Design review of a nanobody against a Pseudomonadota antibiotic biosynthesis monooxygenase

Target monooxygenase: MYVVTVHFTIDLTRFDTFMELMHQQADNSIRLEEGCHQFDVVTDPSKPGEVFLYELYTDRAAFDTHLESEHFFRFFDTTEPMVLTKTVFNWTTCYQPK

Starting nanobody: QVQLVESGGGVVQPGRSLRLSCAASGSTYEIRSQGWYRQAPGKQRELVASITSRSGKTNYADSVKGRFTISRDNSKNTMYLQMNSLKPEDTAVYYCYALDLNEVGPNELIIRLYWGQGTQVTVSS

Predicted starting complex, target first:
């Protein structure tokens, strides 16, 4: 399994719009990508403007497919002006309890 | 950083062909996909064609399937769009793009999107 984690800080005046698009992107990733197994969108009321993603893929090639998808491109292009900071990490070892 | 330069646009009659080029210069780390968007006056940009760097998989808008062909020459770092059987509804500014993935530290990634300046394609009788 291949894990990607993303931490956003978002322009507060655009946060609600970003979240609507982010939920659509998460839904599209699960529905349209065979190799995307989990796409969690995490927020906390005590952390205004912050969004954390946990993404689980079959392997690196599945993540590459995600980056090449039309739905990712539309999301990325539309939301780029709303993002103040974005940090992306990848993780190559994932123990999943059965 | 990365510069994308489109060329090959122009004015042509319906049914004719054009070939667009998108030359990349500067430093890229790992291009994942490239492609073409177009924007007609008063409309939003729409995807025309894309090509993935690793597998060469192509994707086309339904309105151009069978008429347009995207390709890439890695030796020249140039992407092409062959546009056949052009129609008036193909009139737009055509923009190339490149999605670049940079690995900037242990397990840390930067994803960047680069756009060209656009080239005009006009199809009129």
């Amino acid at each position: 399994m291949y894990v990607v984690t993303v931490h956003f800080t978002i322009d507060l005046t655009r946060f609600d719009t970003f979240m609507e698009l982010m939920h659509q992107q998460a839904d599209n990733s699960i529905r349209l990508e065979e190799g995307c197994h989990q796409f969690d969108v995490v927020t906390d009321p005590s952390k205004p403007g912050e969004v954390f993603l946990y993404e689980l893929y079959t392997d690196r090639a599945a993540f590459d497919t995600h980056l090449e998808s039309e739905h990712f491109f539309r999301f990325f292009d539309t939301t780029e002006p709303m993002v103040l900071t974005k940090t992306v990490f990848n993780w190559t070892t994932c123990y999943q309890p059965k | 950083q990365v510069q994308l330069v489109e060329s090959g646009g122009g004015v042509v009659q319906p049914g004719r062909s054009l070939r667009l080029s998108c030359a990349a210069s500067g430093s890229t780390y790992e291009i994942r996909s490239q492609g073409w968007y177009r924007q007609a006056p008063g409309k939003q940009r729409e995807l025309v064609a894309s090509i993935t760097s690793r597998s060469g998989k192509t994707n086309y808008a339904d309105s151009v399937k069978g008429r347009f062909t995207i390709s890439r020459d890695n030796s020249k770092n140039t992407m092409y769009l062959q546009m056949n059987s052009l129609k008036p509804e193909d009139t737009a500014v055509y923009y190339c793009y490149a999605l670049d993935l940079n690995e900037v530290g242990p397990n840390e990634l930067i994803i960047r999107l680069y756009w060209g300046q656009g080239t005009q394609v006009t199809v009129s009788s």

The site combined a helical face, spanning target R60 to D77, with a strand carrying target V88, F89 and N90. On the helical face, the target's hydrophobic F63, L67, F72, F73 and F76 lay beside its charged R60, D64 and E68. The nanobody's CDR3 covered the hydrophobic patch and paired with the strand, CDR1 and CDR2 met the charged residues, and framework Y37 and W115 rested against target F73.

All structures and binding effects were computed from a model of the interface, not measured. Numbering is sequential along each chain and follows no antibody scheme. Every swap was made in the nanobody, and each mutant was compared with the parent sequence, meaning the best design up to that point.

1. The swaps R32K and L101I changed two residues that lay against target L67. R32 also formed a salt bridge with target D64, close to the like charge of target R60. Predicted binding was essentially unchanged, and the parent sequence was kept. K32 preserved the bridge, but both new side chains eased away from target L67, and binder L109 left target F63. Those packing contacts appeared dispensable in this setting.

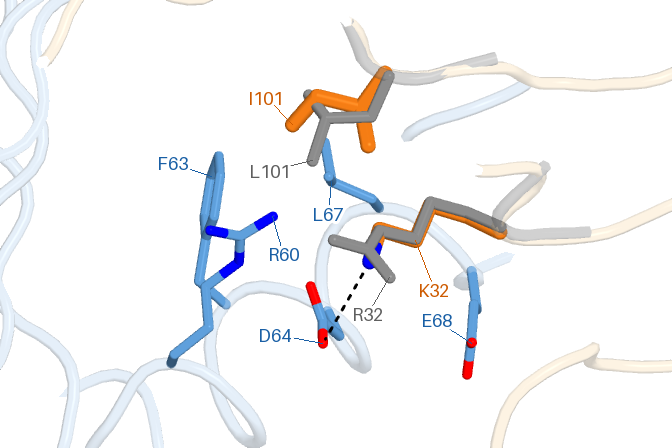
R32K and L101I near target R60, D64 and L67, with old side chains in gray, new ones in orange and target residues in blue. Here and below, any dashes link polar atoms that lie close in one sampled model; the text goes by what most predictions agree on, which may be fewer bonds.

2. This mutant combined R32N, T52D and E103D. R32 and E103 had formed salt bridges with target D64 and R60, respectively, while T52 touched target E68. Computed binding went down sharply. Both bridges disappeared, D52 placed a negative charge beside target E68, and binder L99, L109 and I111 each lost a hydrophobic contact. Lost attraction and added repulsion probably both contributed.

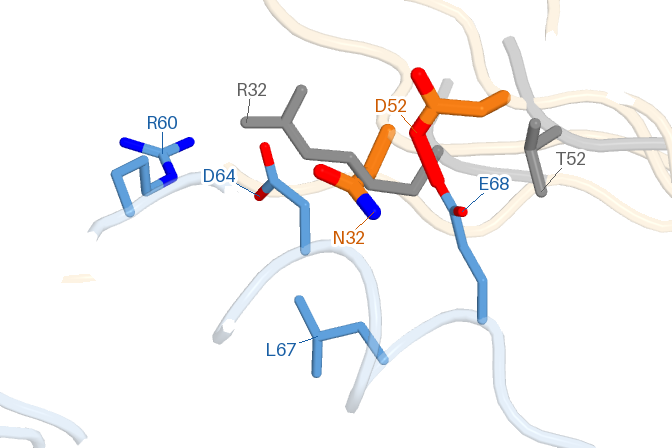
R32N and T52D with target R60, D64, L67 and E68.

3. E108Q and L109W altered the stretch of CDR3 beside the target strand. E108 had rested on target F89, while L109 contacted target F63, V88 and N90 and hydrogen-bonded to V88 through the backbone. The pair was predicted to destabilize the complex severely. The nanobody could not be placed reliably, leaving its contacts unknown. Tryptophan may have been too bulky for the space that leucine occupied.

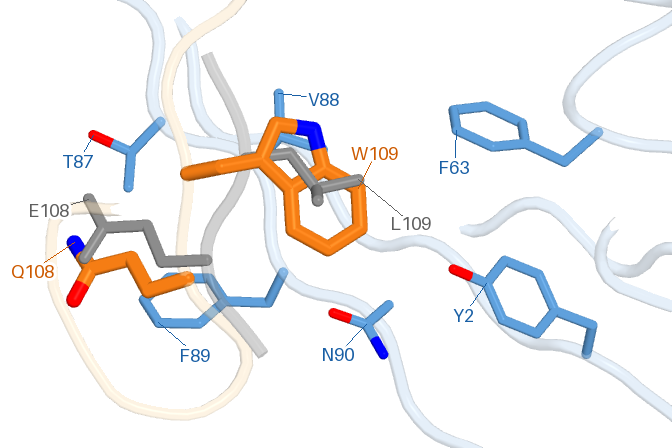
L109W and E108Q beside target F63, V88, F89 and N90.

4. E30Y and V104I replaced peripheral residues: E30 only grazed target R60, and V104 had no lasting contact. Predicted binding was weaker. Neither new side chain engaged the target, but binder R32 lost its salt bridge and packing with target D64, and L109 left target F63. The cost may have been indirect, perhaps through a shift in CDR1.

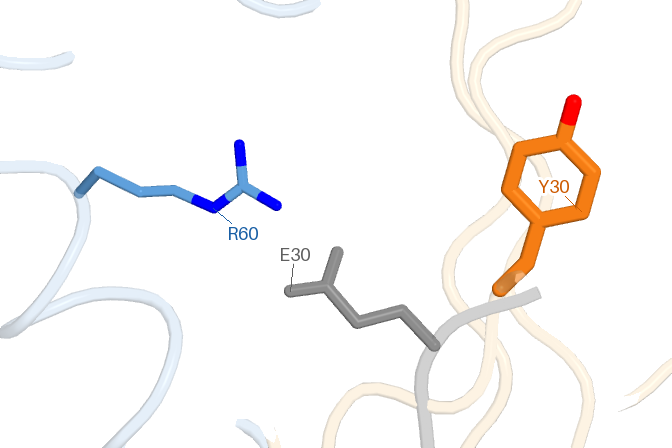
E30Y shown with target R60.

5. L99I, E103W and N107T all fell in CDR3. L99 had touched target F72, E103 had paired with target R60, and N107 had made a backbone hydrogen bond with target N90. The mutant was expected to reduce affinity greatly. No dependable arrangement of the complex emerged. Tryptophan could not have supplied the charge that attracted target R60, a plausible cost, although the other swaps may also have mattered.

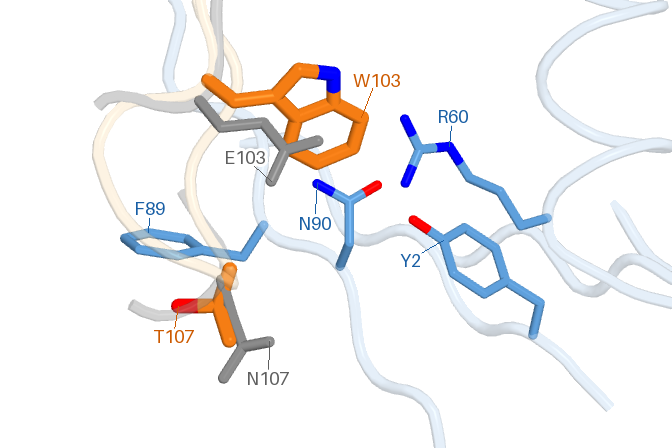
N107T and E103W with target R60, F89 and N90.

6. Y97F removed the hydroxyl from a ring lying on target F73, and L101M replaced a leucine in contact with target L67. Together they were predicted to diminish binding. F97 still met target F73, whereas M101 only brushed target R60 and F63. Binder I111 also lost target F76, and L109 lost target F63. Since mutant 1 had tolerated looser packing at positions 101 and 109, the lost F76 contact or the missing hydroxyl seemed the likelier cause.

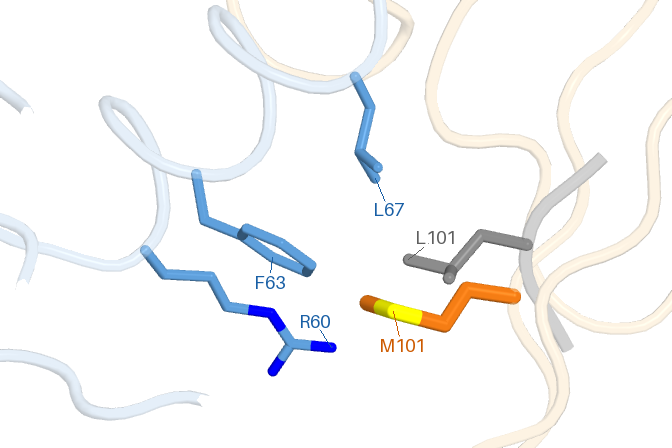
L101M among target R60, F63 and L67.

7. L101P and L109I replaced two leucines, the first against target L67 and the second against target F63, V88 and N90. Predicted binding was far weaker, and the binding geometry became uncertain. Proline restricts the backbone and isoleucine branches close to it, so either could have disturbed the fit of CDR3.

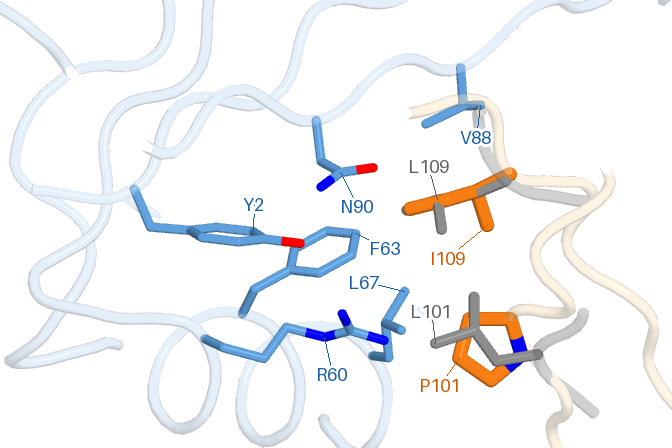
L109I and L101P with target F63, L67, V88 and N90.

8. The swaps were S53R, N107T and L113V. S53 had skimmed target E68, N107 had lain along target N90, and L113 had met target F73 and F76. Computed binding went down. R53 remained marginal and V113 still reached both rings. T107 kept the backbone hydrogen bond, but neither it nor binder L109 stayed packed against target N90. A looser fit along the strand, or valine's smaller surface, could account for the decline.

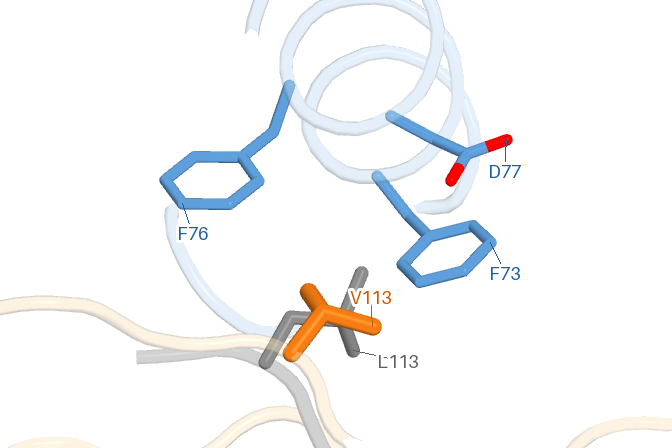
L113V next to target F73, F76 and D77.

9. R32G removed the side chain that bridged to target D64 and touched target L67, while E108L replaced the glutamate on target F89. These swaps were expected to reduce affinity. L108 maintained that contact, but G32 hardly reached target D64, and binder L109 and I111 lost target F63 and L67, respectively. As in mutants 2 and 4, loss of the D64 salt bridge was a likely contributor.

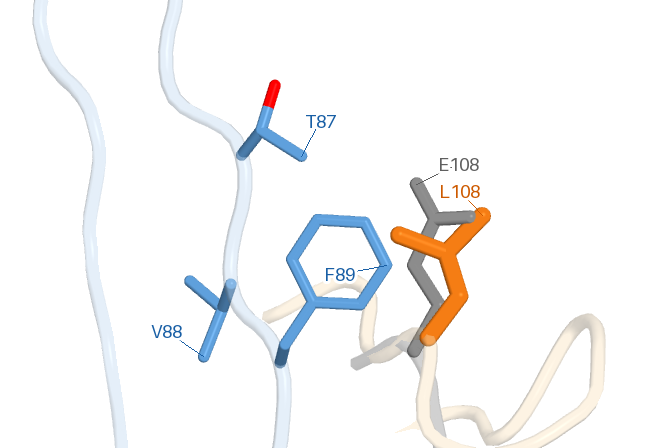
E108L beside target T87, V88 and F89.

10. T52Y, L99M and L113F changed the residues touching target E68, target F72, and the target pair F73 and F76, respectively. Computed binding went down steeply. The modelled complex was too uncertain to assign contacts. Two added aromatic rings might have crowded the interface, but no single swap could be blamed.

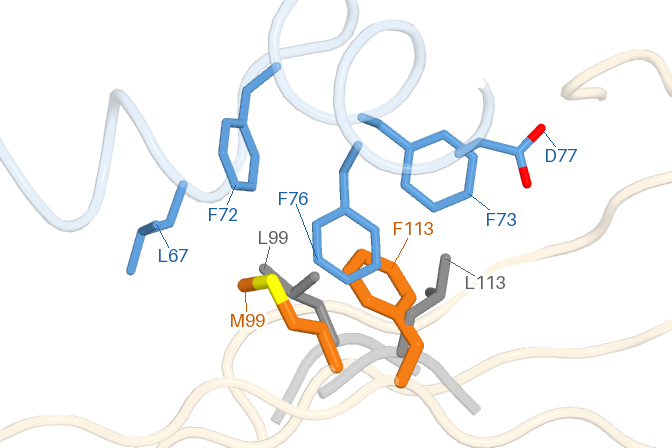
L113F and L99M with target L67, F72, F73 and F76.

11. This mutant carried T52N, L99I and I111P. In the parent sequence, T52 met target E68, L99 met target F72, and I111 lay against target L67 and F76. The combination was predicted to diminish binding greatly, and it yielded no trustworthy placement. Proline may have distorted CDR3 over the hydrophobic patch, though L99I, shared with mutant 5, was also suspect.

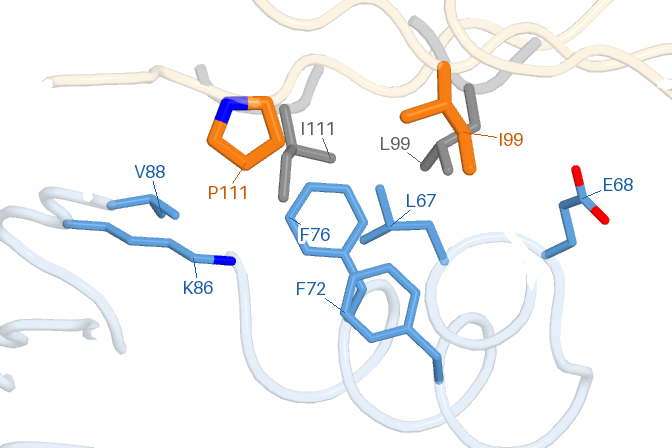
I111P and L99I near target L67, F72 and F76.

12. L99P and L101V replaced the leucines resting on target F72 and L67. Predicted binding was much weaker. P99 no longer reached target F72, and both new residues made only glancing contacts. Binder E103 lost its salt bridge to target R60, and L109 left target F63. The spread of these losses suggested that the loop had changed shape, possibly because of the proline.

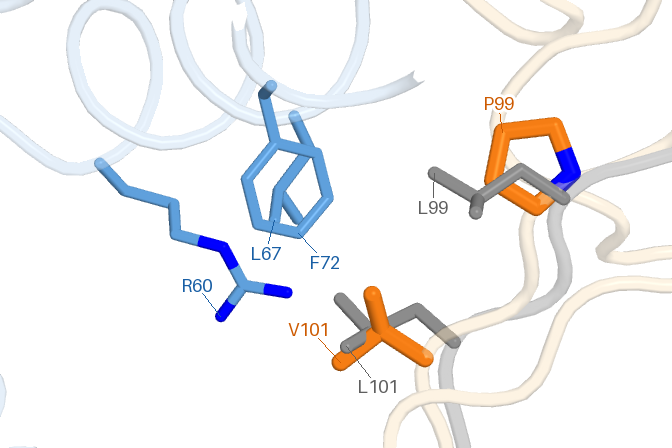
L101V and L99P with target R60, L67 and F72.

13. E30S, L101R and I111A were made together. E30 had lain at the edge of target R60, L101 on target L67, and I111 on target L67 and F76. The mutant was predicted to destabilize the complex markedly. Its contacts could not be established. Arginine probably suited neither hydrophobic target L67 nor positive target R60, and alanine would have covered less of the patch.

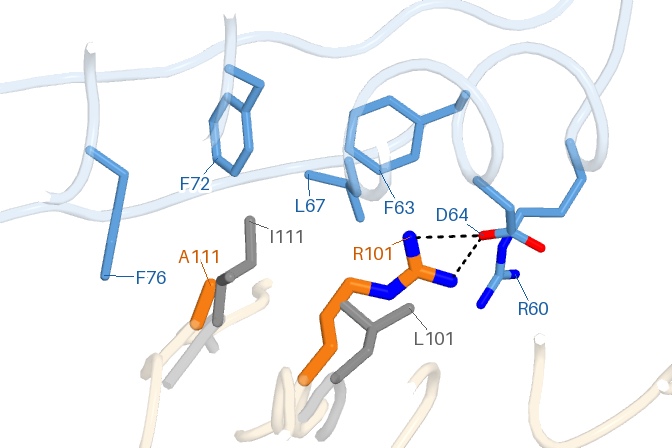
L101R and I111A among target R60, F63, L67, F72 and F76.

14. R32K was combined with S33V and E108W. R32 had engaged target D64 and L67, S33 had scarcely reached target E68, and E108 had rested on target F89. The swaps were predicted to boost binding, and this mutant became the parent sequence. K32 and W108 retained their predecessors' contacts, while V33 now packed against target E68. Valine's added nonpolar surface, able to meet the carbon portion of the glutamate, was a plausible source of the gain, although it was not tested alone.

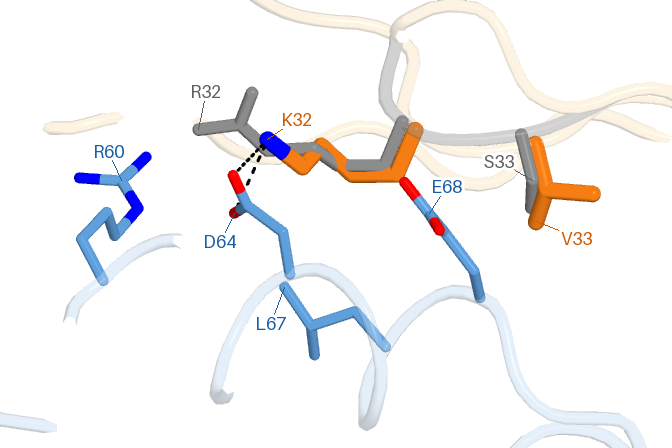
R32K and S33V with target R60, D64, L67 and E68.

15. Y97P and L109Y were made in the new parent sequence, where Y97 touched target F73 and L109 lay against target V88 and N90. Computed binding went down by a wide margin. P97 still met target F73, and Y109 kept the backbone bond to target V88 but no longer packed against it. Binder V33 and T52 left target E68, and binder R45 lost a salt bridge to target D77. New contacts from binder Q34 to target F73 and from binder S53 to target E68 did not compensate. The nanobody seemed to have shifted on the site, which either swap could have caused.

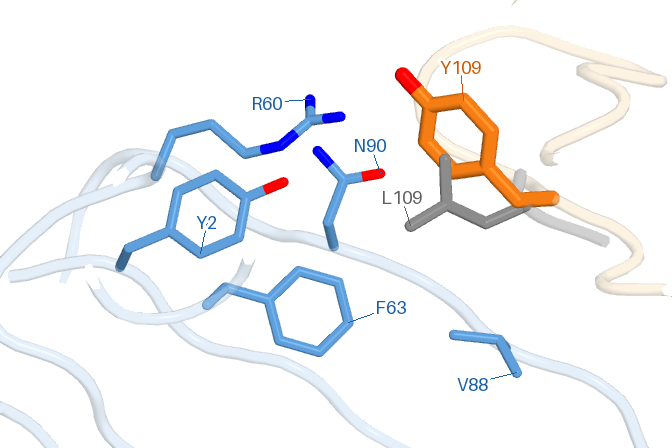
L109Y near target Y2, F63, V88 and N90.

16. T52V replaced the threonine against target E68, and W108E restored the original glutamate at target F89. The mutant was expected to enhance affinity, and both swaps were carried forward. Each position kept its partner, so the contacts did not explain the gain. Valine, with a methyl in place of threonine's hydroxyl, may have better suited the carbon portion of target E68, but its effect could not be separated from the reversion.

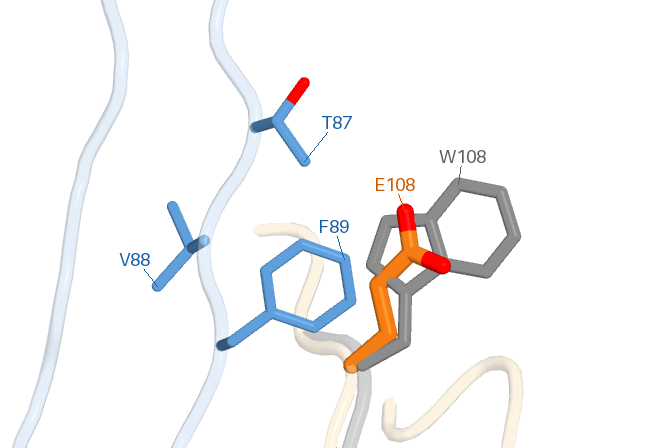
W108E beside target T87, V88 and F89.

The best design overall was mutant 16: QVQLVESGGGVVQPGRSLRLSCAASGSTYEIKVQGWYRQAPGKQRELVASIVSRSGKTNYADSVKGRFTISRDNSKNTMYLQMNSLKPEDTAVYYCYALDLNEVGPNELIIRLYWGQGTQVTVSS

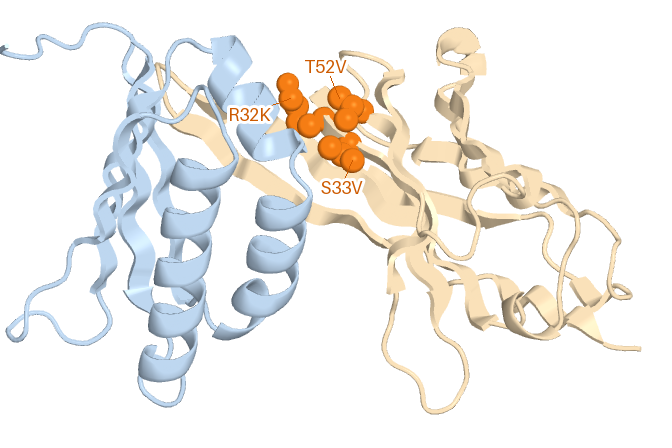
The whole final complex, with the target in pale blue, the nanobody in pale orange and side chains that differ from the start as orange spheres.

This design differed from the start only by R32K, S33V and T52V, yet its predicted binding was far stronger. Its CDR3 sequence was the original one.

The predictions favored a binder that covered the target's hydrophobic patch with medium-sized aliphatic side chains: L99 on target F72, L101 on target L67 (with isoleucine tolerated), I111 on target L67, F72 and F76, and L113 on target F73 and F76. Aromatic binder residues Y37, Y97 and W115 surrounded target F73. Along the strand, binder N107 and L109 supplied backbone hydrogen bonds to target N90 and V88. Position 108 seemed less demanding, since glutamate, leucine and tryptophan all reached target F89.

Around that core, the predictions favored complementary charges, notably lysine or arginine at binder position 32 for target D64 and glutamate at 103 for target R60. In the final model, binder E30, R45 and R54 also formed salt bridges with target R60, D77 and E68, respectively. Small nonpolar side chains at binder positions 33 and 52 appeared to suit the flank of target E68. The predictions disfavored mutants with proline in CDR3, large aromatics at 109, shortened side chains at 111 or 113, an acid at 52, or no charge at 32 or 103. Because every mutant combined swaps, these preferences for individual positions remained inferences.